Exploring a nanobody's interface with a bacterial DUF4160 protein

The surface this nanobody covers is mostly one face of a helix, along with the loop after it and a patch near the N-terminus. It belongs to a bacterial DUF4160 domain-containing protein.

The target sequence is: MPQVFKIGSYWVYFWANENEPLEPIHVHVAQGAPSANATKIWITRAGKCYLSNNNSQIPPRVLRNIMAIIEARSAEVVAKWTSFFGEAHYFC

The starting nanobody is: EVQVVESGGGLVQPGGSLRLSCAASGFTLTDPYGAMAWYRQAPGNQHERVAIISWDGDIMYPDSVKGRFTISRDNAKNTGYLQMNSLKSEDTAVYYCARNYYDGRTRTVYKYWGQGTQVTVSS

Predicted starting complex, target first:
């Protein structure tokens, strides 16, 4: 499972599932070990974050800060994603 | 010129092992935003990726080879490897080393393939 970078105690990562249709580019955010219930965030074509869900219940102020940092570093997300999938498309 | 060249293929009995090598030139395996992968193709099938390692060291395997195949690299020699253990007849294929590279300025993915090395698992 590719890890893109860390923000404090939170990992920003994605699942590299090769056997299913490729989803639009997104990341998961989790504190500690990766989880099926990790918060999920779509990366838009403009490099912004669009929250899919906050299932891991990251506190709102922390989540806002994490999303701002991901937006500032969205080029790294795209680069790591495309290194594994060879392409990217966007939810919006 | 970016090139990757495979070696180490051959004939092996079921349960045996082989180690494939991928010599890289024209780039460095740890250059940012790249990945090195091993693919295989049997006659009549599409390419199947059997291992990938990103520039910063993240590794993925499909379930078909997980626990039997190990990708690695020697950065000083600029060479990647695929250690294949517990080989099965189903692993018979031409094995290819490939490099994926994303150029963020042009938003283009480049893929470079080697010429392939034959692995045959037969009793």
């Amino acid at each position: 499972m590719p890890q893109v970078f860390k923000i404090g105690s939170y990992w920003v990562y994605f699942w590299a599932n090769e056997n299913e249709p490729l989803e639009p580019i997104h990341v998961h955010v989790a504190q500690g070990a990766p989880s099926a219930n990790a918060t999920k965030i779509w990366i838009t074509r403009a490099g912004k974050c669009y929250l899919s869900n906050n299932n891991s219940q990251i506190p709102p102020r922390v989540l806002r800060n994490i999303m701002a940092i991901i937006e500032a570093r969205s080029a790294e997300v795209v680069a790591k994603w495309t290194s594994f999938f060879g392409e990217a498309h966007y939810f919006c | 010129e970016v090139q990757v060249v495979e070696s180490g293929g051959g004939l092996v009995q079921p349960g045996g092992s082989l180690r494939l090598s991928c010599a890289a030139s024209g780039f460095t395996l740890t250059d940012p935003y790249g990945a090195m992968a091993w693919y295989r193709q049997a006659p009549g099938n599409q390419h199947e990726r059997v291992a990938i390692i990103s520039w910063d060291g993240d590794i993925m395997y499909p379930d078909s080879v997980k626990g039997r195949f190990t990708i690695s690299r020697d950065n000083a020699k600029n060479t990647g490897y695929l250690q294949m253990n517990s080989l099965k007849s189903e692993d018979t294929a031409v094995y290819y080393c490939a490099r994926n590279y994303y150029d963020g300025r042009t938003r283009t993915v480049y893929k470079y393939w080697g010429q392939g090395t034959q692995v045959t698992v037969s009793s």

All structures here are computed, and each substitution's effect is judged from those predictions rather than measured. Residues are numbered sequentially along each chain, not by an antibody scheme.

At the start, the nanobody's CDR2 loop covers the target's K80, F84 and N-terminus, while CDR1 and CDR3 lie along the helix. Each design is built on, and compared with, the best one so far, called the current lead.

What happens with M60L/Y102Q, which alters CDR2 and CDR3 together? Predicted binding is reduced. In the starting nanobody, M60 rests against the target's M1, P2, A16 and F84, and Y102 covers the target's V78, A79 and T82. The variant cannot be placed reliably. Lost nonpolar contact is a plausible cause, but neither substitution can be blamed individually.

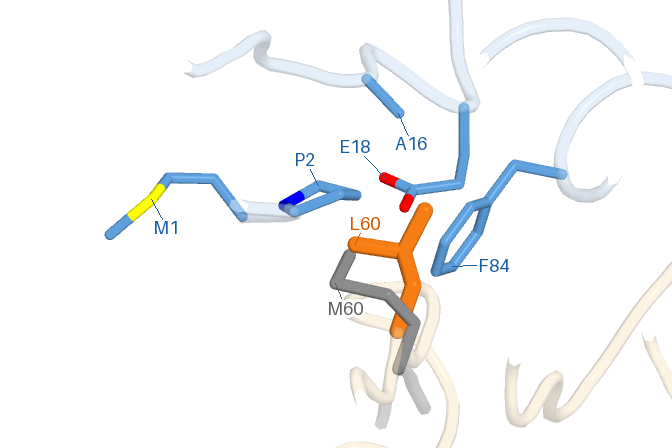
M60L is shown near the target's M1, P2, A16, E18 and F84, with the old side chain gray, the new one orange and target residues blue. Throughout, dashed lines are the polar contacts of just the one model drawn; only those that persist from model to model count as bonds in the text.

How does N100T in CDR3 fare? Predicted binding is essentially unchanged, so asparagine stays. Its hydrogen bond to the backbone of target S83 gives way to threonine's glancing contact with target T82 and S83. Other contacts come and go, perhaps balancing out.

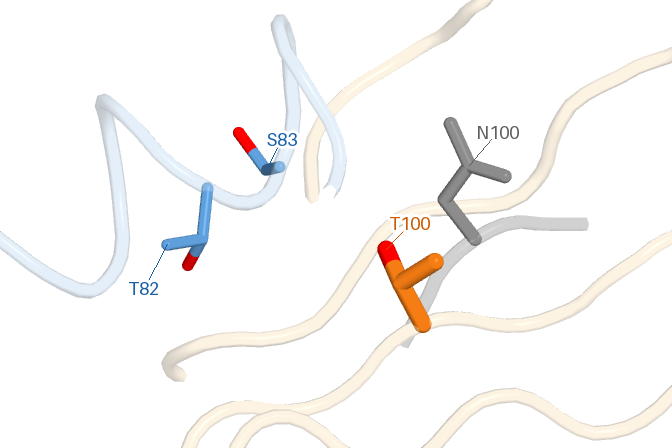
N100T is shown beside the target's T82 and S83.

What does W55D do in CDR2? It is expected to hurt. The tryptophan lies against target K80, and although aspartate could in principle pair with that lysine, this design yields no trustworthy bound arrangement. The starting interface may depend on the broad ring.

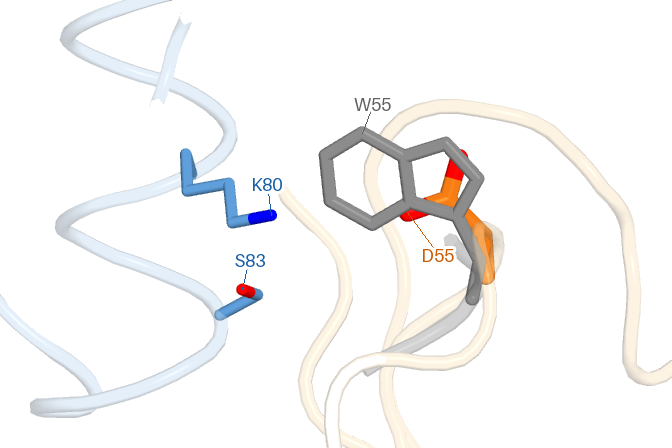
W55D is shown with the target's K80 and S83.

What about R105E/V109L, both in CDR3? Predicted binding is improved, and this design becomes the current lead. Nanobody position 105 has no consistent contact before or after, while leucine at 109 meets target T82 and G86, as valine did. In the framework, R49 trades its salt bridge with target E18 for a hydrogen bond to the backbone of target F85, and the nanobody's K66 pairs with E18 instead. Leucine may fit the helix end better, but the substitutions' effects cannot be separated.

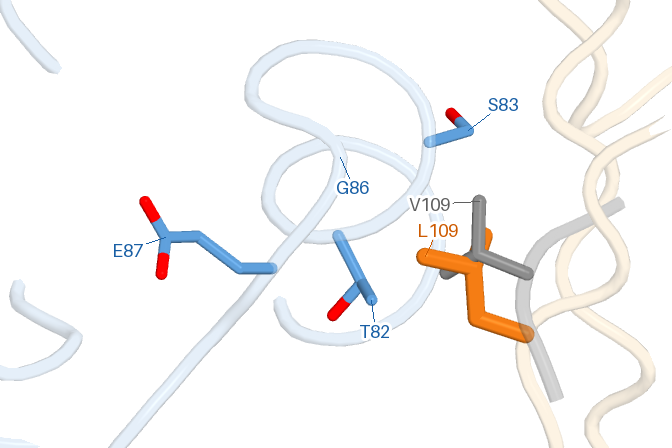
V109L is shown near the target's T82, S83, G86 and E87.

Does G34T in CDR1 make a difference? It is expected to help, and it joins the current lead. Glycine only grazes target S83, and threonine has no lasting contact, but the neighboring nanobody residue Y33 now reaches target K80. Replacing a flexible glycine may steady the loop.

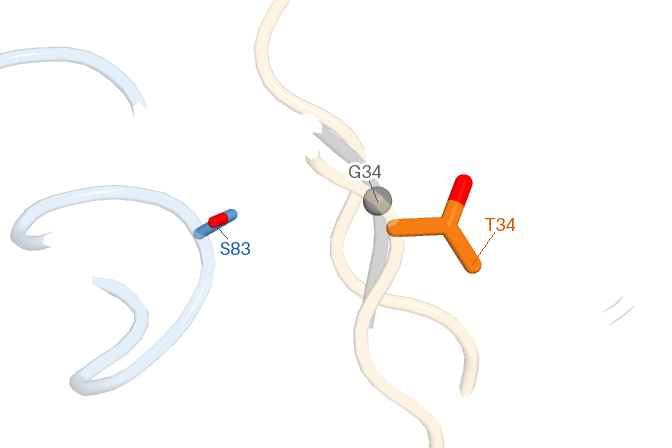
G34T is shown with the target's S83.

How does CDR2 take I59F? Predicted binding stays about level, and the substitution is set aside. Isoleucine skims the target's A16 and F84, and phenylalanine skims only F84, so the larger ring seems to find little to hold.

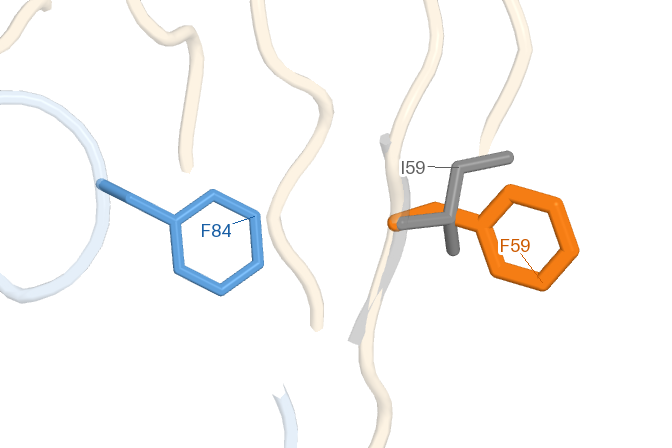
I59F is shown beside the target's F84.

What comes of combining D58L/L109F? Predicted binding is sharply reduced. Leucine at 58 touches the target's P2, K80 and F84, but cannot keep aspartate's salt bridge to K80. Phenylalanine at 109 retains target T82 and exchanges G86 for V78, while the nanobody's Y33, S54 and Y102 lose contacts. The missing charge, the added bulk or both could be responsible.

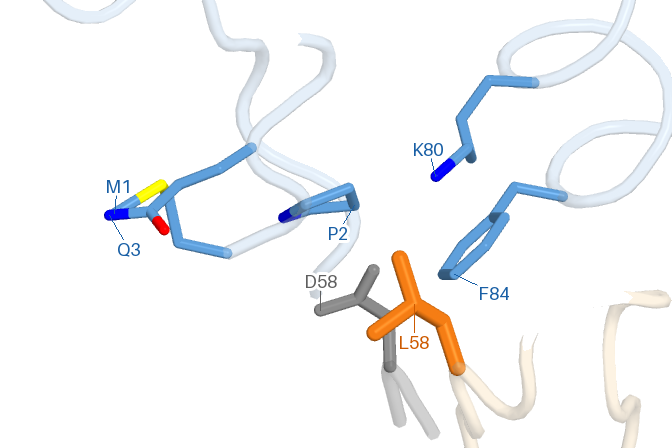
D58L is shown among the target's M1, P2, Q3, K80 and F84.

How does a polar ring do there, with D58H? This design is expected to bind less well. Histidine sits against the target's M1 and P2 and hydrogen-bonds to the M1 backbone, which apparently does not repay the lost salt bridge to target K80.

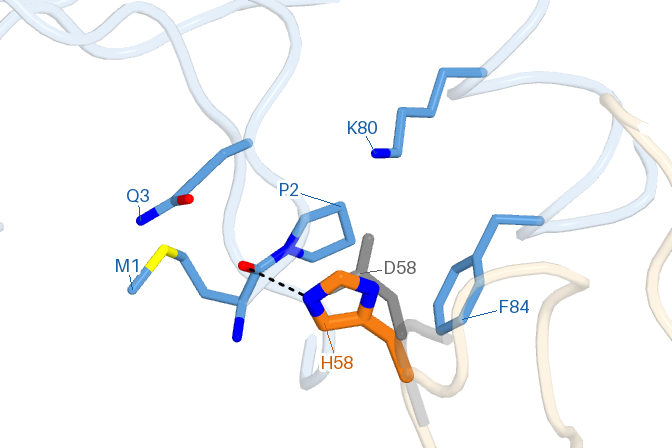
D58H is shown near the target's M1, P2 and K80.

And the larger ring of D58W? Predicted binding is reduced. Tryptophan spreads across the target's M1, P2 and Q3 but offers K80 no charge. Covering more of the N-terminus seems a poor exchange for that pairing.

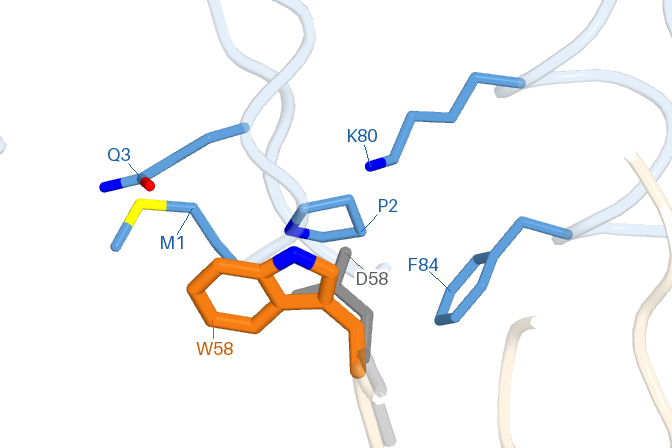
D58W is shown with the target's M1, P2, Q3 and K80.

What is the effect of A35Y in CDR1? It is expected to hurt badly. The alanine sits just within reach of the target's S83 and F84, and with tyrosine the model finds no convincing way to seat the nanobody. There is probably too little room for a ring.

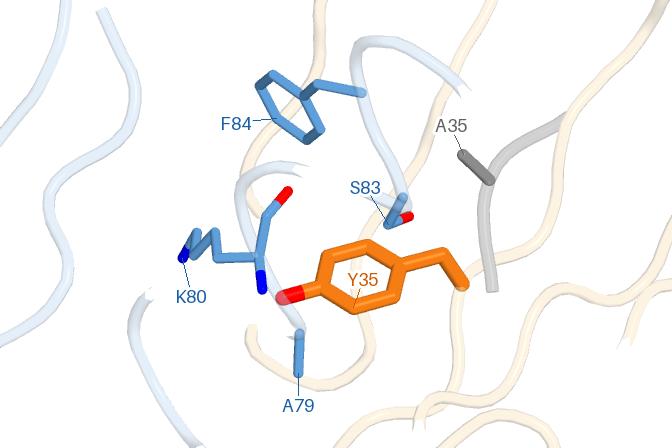
A35Y is shown near the target's A79, K80, S83 and F84.

What does D58L do alone? Predicted binding is reduced. Leucine contacts the target's P2 and F84, but the K80 salt bridge disappears, as does the contact between nanobody S54 and target F84. The drop is smaller than with D58L/L109F, suggesting that L109F adds its own cost in that pair.

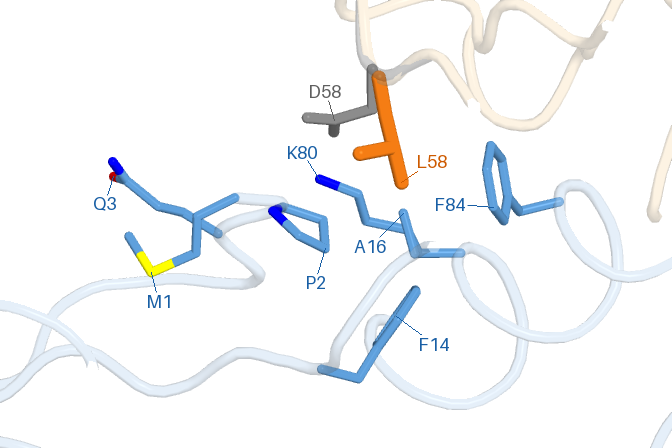
D58L is shown among the target's P2, F14, A16, K80 and F84.

Where does Y33M/D58F land? Predicted binding falls far below that of the current lead. The design removes both the tyrosine ring lying on target A79 and K80 and the aspartate paired with that lysine. Its placement is too uncertain to read new contacts, and each substitution's share is unknown.

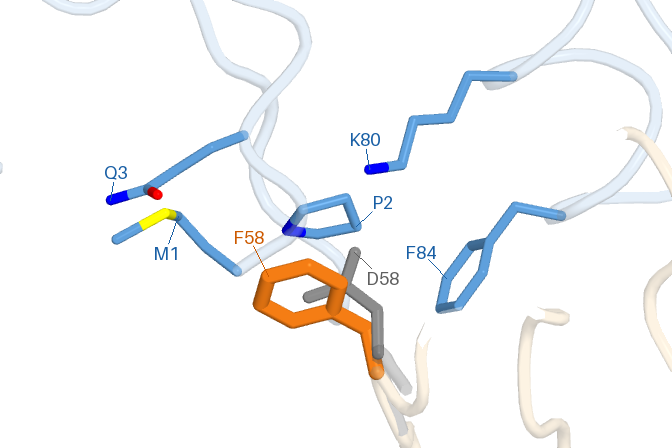
D58F is shown near the target's M1, P2, Q3, K80 and F84.

Does trimming a methyl group with T34S matter? Predicted binding is about the same, and threonine is kept. Neither side chain consistently touches the target, which fits the idea that the benefit here comes from replacing glycine.

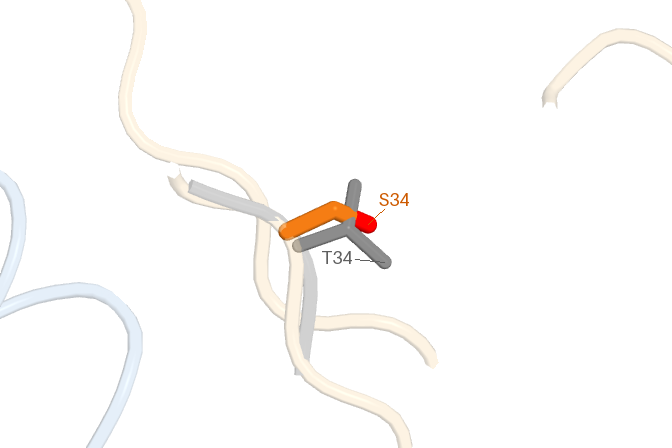
T34S is shown with no target residue close enough to draw.

What follows from G104L in CDR3? Predicted binding is improved, making this design the current lead. Glycine has no stable contact, whereas leucine settles against the target's A75 and A79. These alanines lie one helical turn apart, and their small side chains likely leave a nonpolar shelf for leucine to cover.

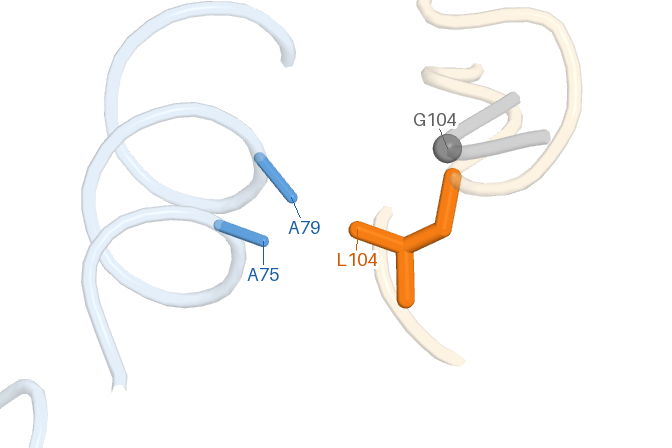
G104L is shown beside the target's A75 and A79.

How does a smaller aromatic, W55Y, compare? It leaves predicted binding roughly unchanged and is not carried forward. Tyrosine only brushes target K80, so tryptophan's fuller contact appears dispensable in the current lead.

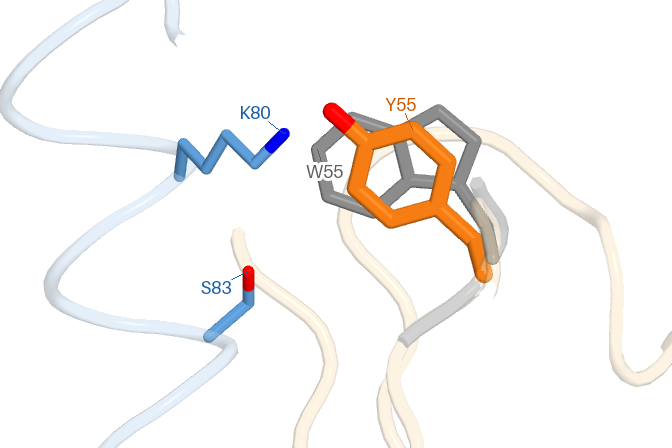
W55Y is shown with the target's K80 and S83.

What does W55D do in this background? This time predicted binding holds about steady, and tryptophan stays. The new aspartate forms a salt bridge with target K80, while the nanobody's D58 and Y33 lose their hold on that lysine. The same substitution is expected to hurt the starting design, so the changes adopted since may make the interface less reliant on the ring.

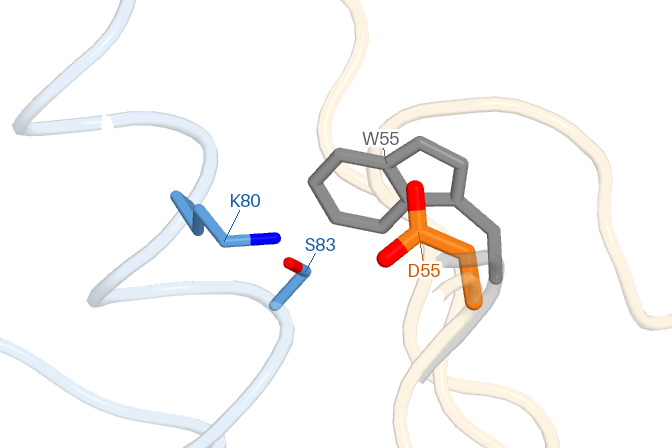
W55D is shown beside the target's K80 and S83.

Does removing a hydroxyl with Y102F change anything? Predicted binding is effectively unchanged, and tyrosine remains. Phenylalanine covers the same target residues, V78, A79 and T82, which suggests that the ring does the work.

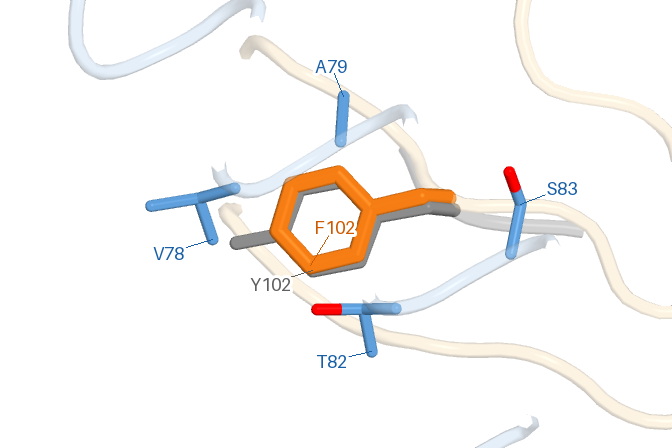
Y102F is shown near the target's V78, A79, T82 and S83.

The best design overall carries G34T/G104L/R105E/V109L. Its predicted binding is much improved over the start, though confidence in the modelled interface is only moderate.

Its sequence is: EVQVVESGGGLVQPGGSLRLSCAASGFTLTDPYTAMAWYRQAPGNQHERVAIISWDGDIMYPDSVKGRFTISRDNAKNTGYLQMNSLKSEDTAVYYCARNYYDLETRTLYKYWGQGTQVTVSS

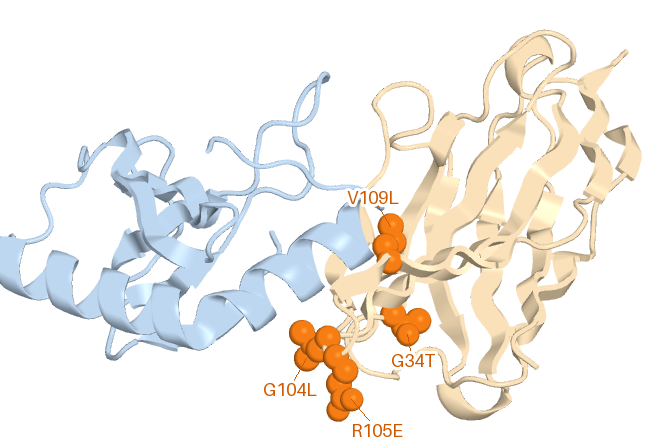
The whole final complex is shown with the target pale blue, the nanobody pale orange and the side chains that differ from the start as orange spheres.

For this target, the predictions favor nonpolar cover along the helix: leucine at nanobody position 104 over target A75 and A79, and an aromatic ring at 102 over target V78, A79 and T82. Leucine at 109 covers the helix end, though its benefit is seen only together with R105E. Threonine or serine is preferred to glycine at nanobody position 34.

The target's K80 is surrounded by the nanobody's Y33, W55, D56 and D58, and its F84 by the nanobody's I52, S54 and M60. Aspartate at 58 is favored over every replacement tried, while 55 tolerates change in the best design. The predictions argue against giving up that charge at 58, putting a bulky ring at 35 or probably at 109, and assuming that a substitution behaves alike in every background.